Designing a minibinder against glucose-inhibited division protein B

A tryptophan, with its broad indole ring, sits on a strand at the binding site of this target, glucose-inhibited division protein B from Gammaproteobacteria. The binder is a 77-residue helical miniprotein. All structures and outcomes below are a model's predictions, plausible but not checked by experiment.

Target sequence: MKPLLAAALCTLLLTACGTNSGVVTLETLVDMQNEYHGERVATRGVVRTFEKPRHYWIEDDKLNRVALQPEDQLPALVGRTVRVVGTFSYTPSTGRIITIEQMELEL

Starting binder: NNEEEILEMFEQLKEIMKDPDGFSEKFIKEYMKSLAKEVKDSEKFRKIFIDFLKEFLKETDSEVIKKFIEELIQELQ

The predicted pose of the binder on its target:
């Protein structure tokens, strides 16, 4: 009986810690790109593309933009809003990139 | 079909020029190289592209992009 109560308490603390800290806006990623460099982030945006050369990114309504890689699953998602989890990076040369770990369509 | 793609690429270049910080230096270079290949055999489109490149020189603060554009204009002329 006592171990089950302690396990439940620890689970609740982990859930609370994870619910808000992992989701950031595209605006925040752009404004704080150096601070988020190398960090695992969760964010959302509308998938956009150019065809030549092929380039995929997500953007918000203020045109804050972050490129997405790899591109394999992105053609079917153009024009749709996605939630994405991955490692954020920034350099002046390569720009803002999320390397995708998880992605889902947001209805 | 090729002409429609070139015109679409010019429209997309306009979007890039309005927010060059929204795109990496690497991507901008790759984009301009790709467009240069598409227009190289058309005097009409080369002239249009050179005009865009001269405008981009005014819009960018990147010395990397400025040097690249200057070299590209020389090659297109």

The tryptophan is target W57. Together with target F50 and H55 it forms an aromatic patch, bordered by K52, P53 and R65. Target Y90, S93, T94 and R96 make up another stretch of the site. The binder meets these with helix 1, helix 2 and the loop between them. Every mutation is in the binder, and each variant is compared with the parent, the best design so far.

1. Q: What does E15→Q/F23→R do to the starting design? A: Computed binding goes down sharply, and the model cannot place the binder reliably. In the parent, helix 1 residue E15 forms salt bridges with target R48 and R65, while loop residue F23 lies against target F50, H55, W57 and R65. Glutamine removes a complementary charge, and arginine puts a positive one beside R65. Either could be responsible.

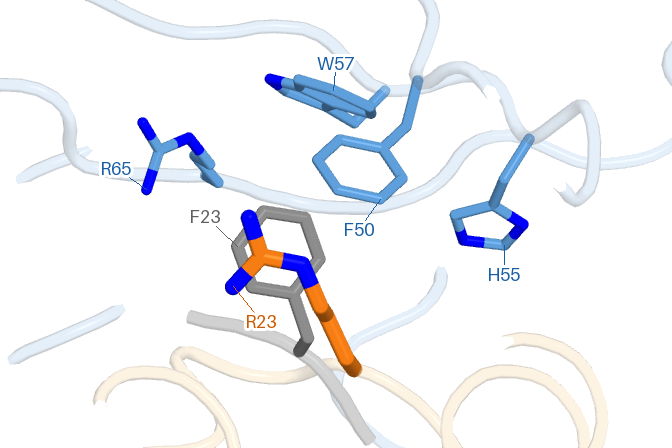
F23→R near target F50, H55, W57 and R65, with the old side chain gray, the new one orange and target residues blue. In every panel, a dashed line is a polar contact in that particular model; a bond that most other predictions lack is treated as absent in the text.

2. Q: How does E25→Y/E30→D, in helix 2, fare? A: Predicted affinity is much lower. Y25 keeps the backbone hydrogen bond to target S93 but loses the contact with P92, and D30 only grazes target P53, as E30 does. Elsewhere, binder E15 lets go of target R48 and F50, while binder D19 and D21 gain contacts with target R96 and Y90, respectively. These mixed changes do not explain so large a drop.

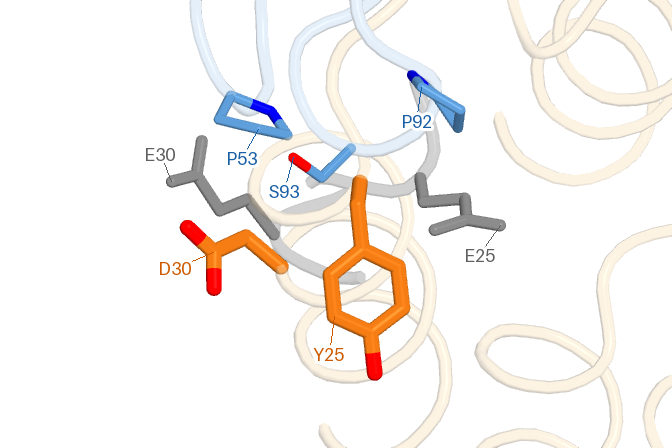
E25→Y/E30→D beside target P53, P92 and S93.

3. Q: What follows from F10→L/E25→F/K26→E/S34→N? A: The set is predicted to be damaging. F25 holds target S93 but not P92, and E26 loses the backbone hydrogen bond that K26 makes with S93. Position 10 has no lasting target contact, and position 34 stays at the fringe of target K52 and P53. A looser hold on the S93 loop may contribute.

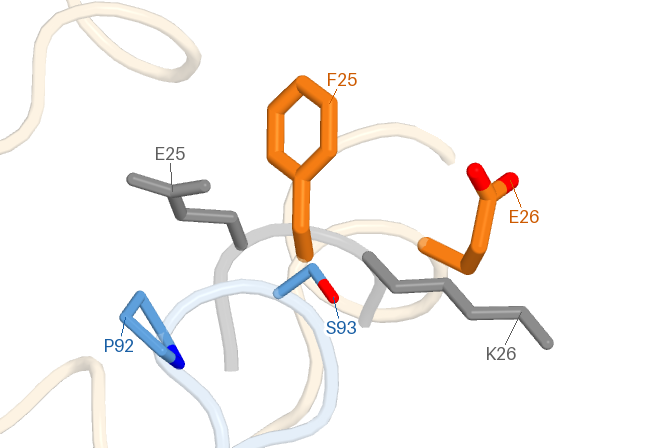
E25→F/K26→E next to target P92 and S93.

4. Q: And E15→D/E30→M? A: Computed binding goes down. M30 gains a nonpolar contact with target P53, but D15 gives up the salt bridges to target R48 and R65 and the contact with F50. Aspartate has the same charge as glutamate and is one carbon shorter, so reach may be the problem. Binder D19 also switches from target R65 to R96, and binder D21 from target R96 to Q33 and Y90.

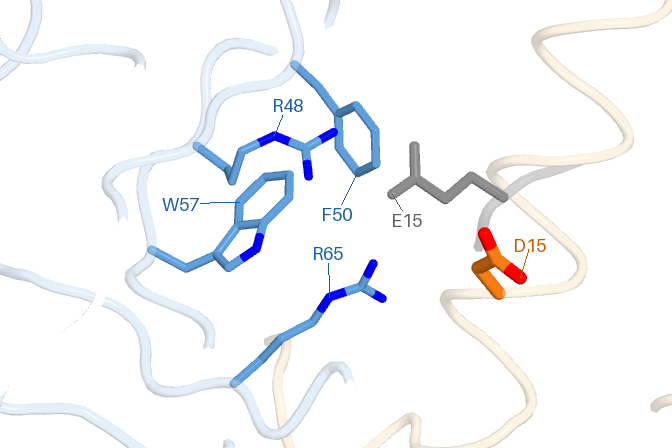
E15→D with target R48, F50, W57 and R65.

5. Q: What happens with M9→G/Q12→E/D19→W/F23→R? A: Predicted affinity is far lower, with no dependable bound arrangement. In the parent's helix 1, M9 rests against target K52 and Q12 against F50, while loop residue D19 pairs with target R65. The variant removes that acid, replaces the F23 ring with a charge and puts glycine, a poor helix former, into helix 1. The effects cannot be separated.

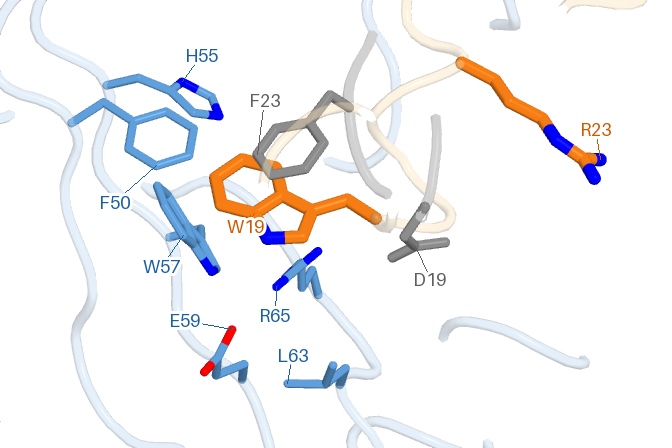
F23→R and D19→W, superimposed on the parent's pose, with target F50, H55, W57, E59, L63 and R65.

6. Q: What is the result of M17→K/E25→F/F27→Y/V64→S? A: It is predicted to be severely damaging. The binder shifts, and the backbone hydrogen bond at position 25 moves from target S93 to T94. In helix 2, Y27 keeps the contacts of F27 with target F50, P53 and H55. Neither M17 nor V64 holds the target in the parent, so making them polar might instead disturb the binder's own packing.

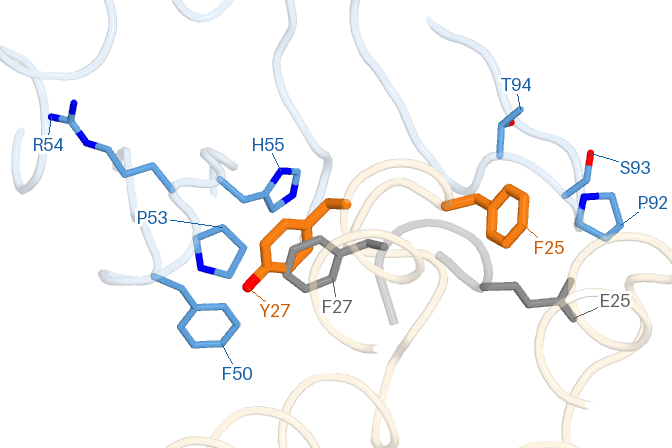
F27→Y and E25→F among target F50, P53, R54, H55, P92, S93 and T94.

7. Q: How does the design respond to S24→Y/F27→M? A: Computed binding falls steeply, and the binder's position becomes uncertain. The parent's small loop residue S24 sits against target T94, where tyrosine may not fit. Methionine is hydrophobic like F27, but lacks a flat ring to lay against target F50, P53 and H55.

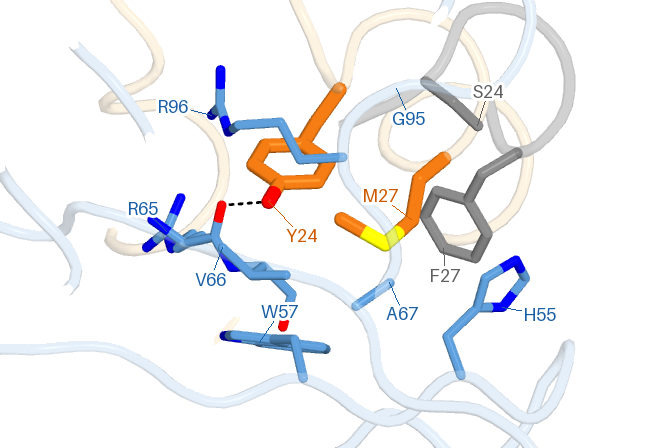
S24→Y/F27→M, shown with target H55, W57, R65, V66, A67, G95 and R96.

8. Q: What comes of G22→A/F27→Y? A: The pair is predicted to be advantageous, and this variant becomes the parent. Y27 keeps the ring contacts and adds a hydrogen bond to the backbone of target P53. G22 only skims target R65 and R96, whereas A22 makes a backbone hydrogen bond to H55, perhaps because alanine restrains the loop. Binder D19 trades target R65 for R96, and binder D21 bonds to target Q33 and Y90, though both shifts also occur in variant 4. Since F27→Y is also in variant 6, it does not guarantee a gain.

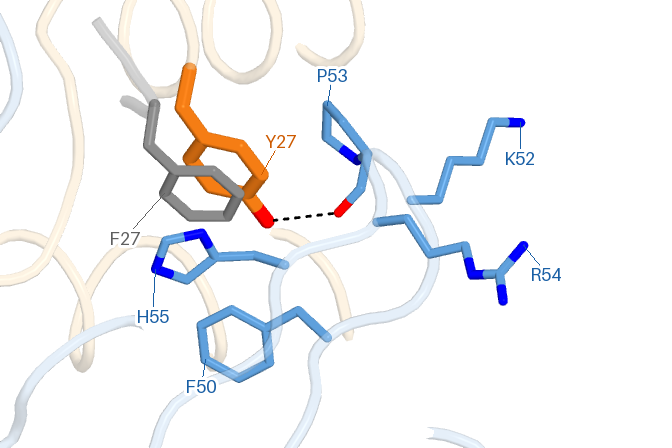
F27→Y beside target F50, K52, P53, R54 and H55.

9. Q: What does E5→D/E15→D/I16→L/F23→R do to this parent? A: Predicted affinity is much lower, and the model finds no convincing complex. In the parent, helix 1 residues E5 and I16 only brush the target, but E15 touches target F50 and pairs with R65, and F23 lies against F50 and H55. Arginine at 23 again accompanies a large loss, which suggests a poor match to the aromatic patch, although it is never tried alone.

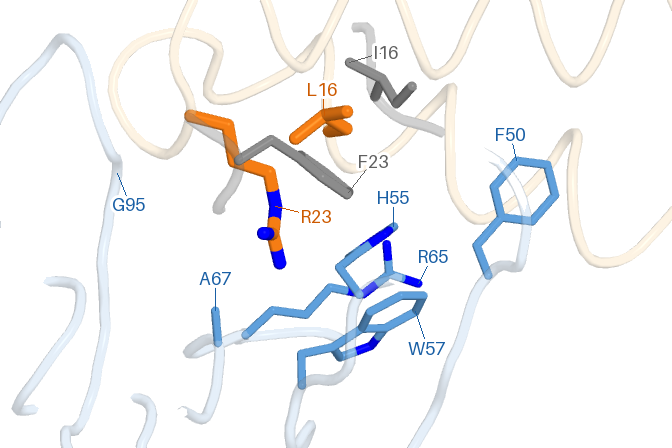
F23→R and I16→L with target F50, H55, W57, R65, A67 and G95.

10. Q: What is the effect of Q12→H/S34→N? A: Computed binding goes up, and both mutations are carried forward. Q12 touches only target F50, while the ring of H12 reaches W57 as well. In helix 2, N34 makes a hydrogen bond to the backbone of target K52, where S34 has no stable contact. Either may supply the gain, which comes even though binder A22 and Y27 lose their recently gained hydrogen bonds and F23 loses target F50.

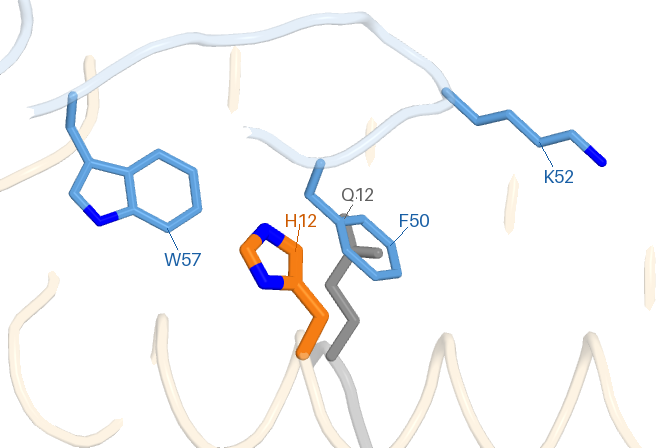
Q12→H near target F50, K52 and W57.

11. Q: Where does E5→D/S24→L/E25→L/Y27→S lead? A: It is predicted to be very damaging, leaving no trustworthy placement. In the parent, E5 pairs with target K52, S24 touches T94, E25 lies along P92 and S93, and Y27 covers P53 and H55. As in variant 7, position 24 grows while position 27 loses its ring, so crowding at one and a gap at the other are plausible causes.

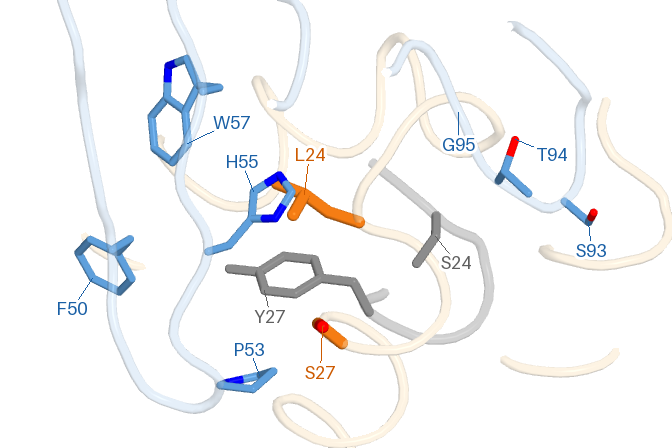
S24→L and Y27→S, overlaid on the parent's pose, with target F50, P53, H55, W57, S93, T94 and G95.

12. Q: What about D21→N/A22→D, in the loop? A: Computed binding drops a long way, and no reliable complex emerges. D21 hydrogen-bonds to target Q33 and Y90, and its backbone pairs with that of R96. Neutral asparagine may accept the side-chain bonds less well. A22 sits at the edge of target H55, R65, A67 and R96, where a larger, charged group may lack room.

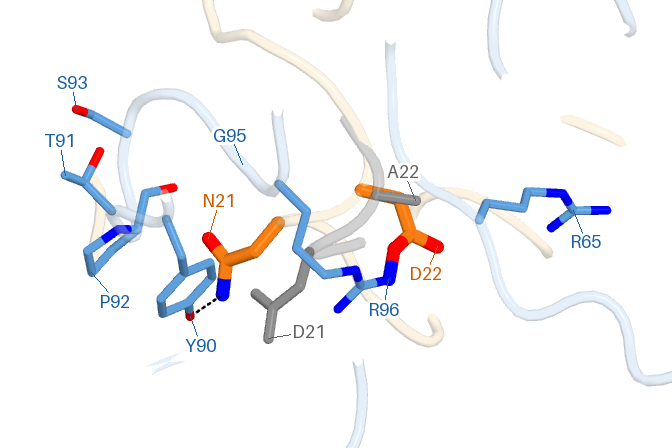
D21→N/A22→D with target R65, Y90, T91, P92, S93, G95 and R96.

13. Q: How does D19→E/A22→I/F23→Y/E30→K compare? A: Predicted affinity is far lower, and the binding geometry is unresolved. In the parent, D19 pairs with target R96, F23 leans on H55 and E30 on P53. The loop mutations all add bulk, which hints at a tight fit there, but the charge reversal at 30 could also matter.

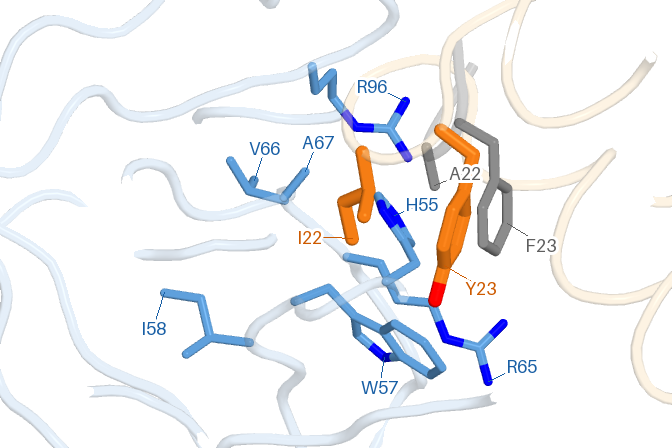
F23→Y and A22→I, placed on the parent's pose, with target H55, W57, I58, R65, V66, A67 and R96.

14. Q: What does H12→E/Y31→F bring? A: Computed binding goes down. E12 keeps target F50 but loses W57, and it forms a salt bridge with R65 while binder E15 loses its own, so the pairing merely moves. In helix 2, F31 contacts target F50 and P53 just as Y31 does. The lost W57 contact is a likely cost, as is the loss of the bond between binder N34 and target K52.

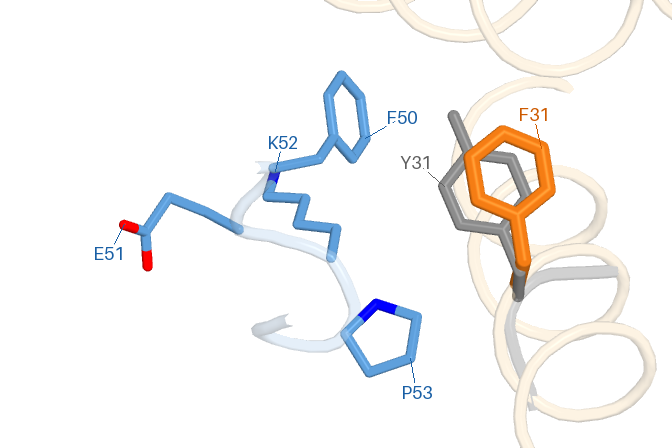
Y31→F beside target F50, E51, K52 and P53.

15. Q: How does E8→Y/Y27→F turn out? A: The pair is predicted to be damaging. In helix 1, Y8 settles against target F50, which E8 hardly reaches, and F27 keeps target P53 and H55. Binder M9 and E38 gain contacts with target K52, and binder H12 with target H55. The contacts do not explain the decline, especially as the hydroxyl of Y27 has no steady bond to the target in this parent.

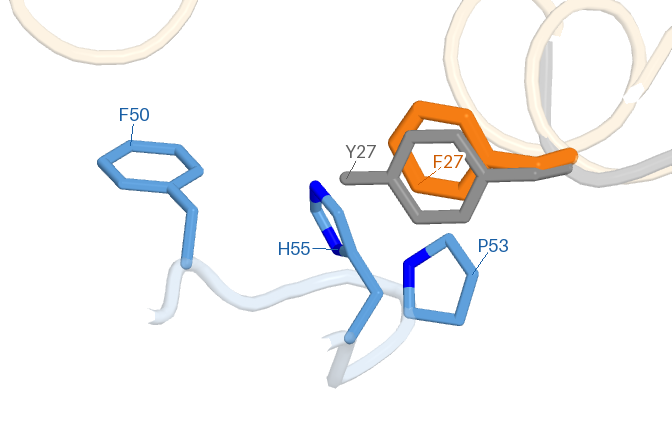
Y27→F with target F50, P53 and H55.

16. Q: What does E15→M/Y31→F/E38→D/E55→Q do? A: Predicted affinity is higher, and all these mutations are kept. M15 exchanges the salt bridge with target R65 for packing against both R65 and W57, which suits a long, flexible, nonpolar side chain. D38 in helix 2 pairs with target K52, which E38 scarcely touches. F31 retains target F50 and P53, and binder Q55 in helix 3 stays off the interface. Binder Y27 regains its hydrogen bond to target P53. M15 and D38 are plausible contributors, but neither is tested alone.

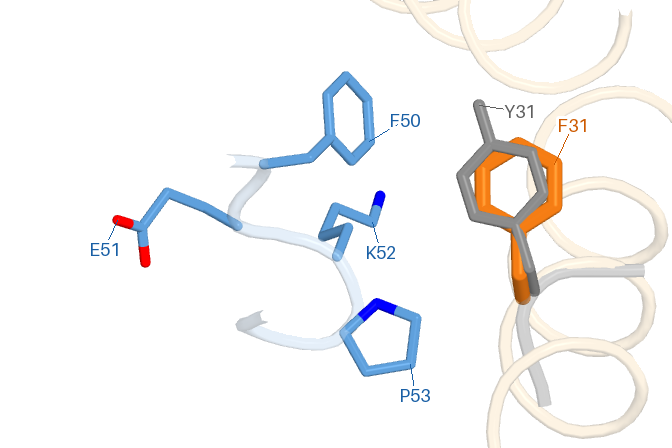
Y31→F against target F50, E51, K52 and P53.

Variant 16 is the best design overall, with a confidently modelled interface and much higher predicted affinity than the start. It carries Q12→H/E15→M/G22→A/F27→Y/Y31→F/S34→N/E38→D/E55→Q.

Final binder: NNEEEILEMFEHLKMIMKDPDAFSEKYIKEFMKNLAKDVKDSEKFRKIFIDFLKQFLKETDSEVIKKFIEELIQELQ

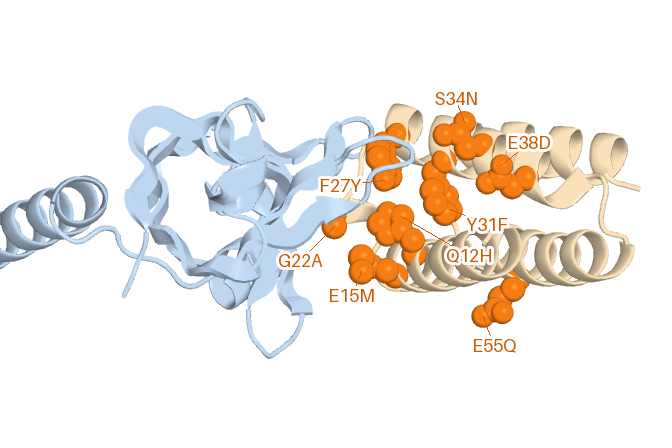
The whole final complex, with the target pale blue, the binder pale orange and side chains that differ from the start as orange spheres.

The predictions favor covering the target's aromatic patch with rings and long nonpolar side chains. Binder H12 spans target F50 and W57, M15 lies along W57 and R65, and M9 along F50 and K52. Binder F23 meets target H55, Y27 meets H55 and P53, and F31 meets F50 and P53. Around this patch they favor acids: binder E5 and D38 for target K52, D19 for R96, and D21 for Q33 and Y90. Backbone hydrogen bonds from binder D21 to target R96 and from binder E25 to target S93 complete the hold, with small residues at binder positions 22 and 24.

The changes to avoid are arginine at binder position 23, bulk at 22 or 24, aspartate at 15, large hydrophobic residues at 25 and loss of the ring at 27. Each appears only alongside other mutations, so these are patterns in the predictions rather than isolated effects.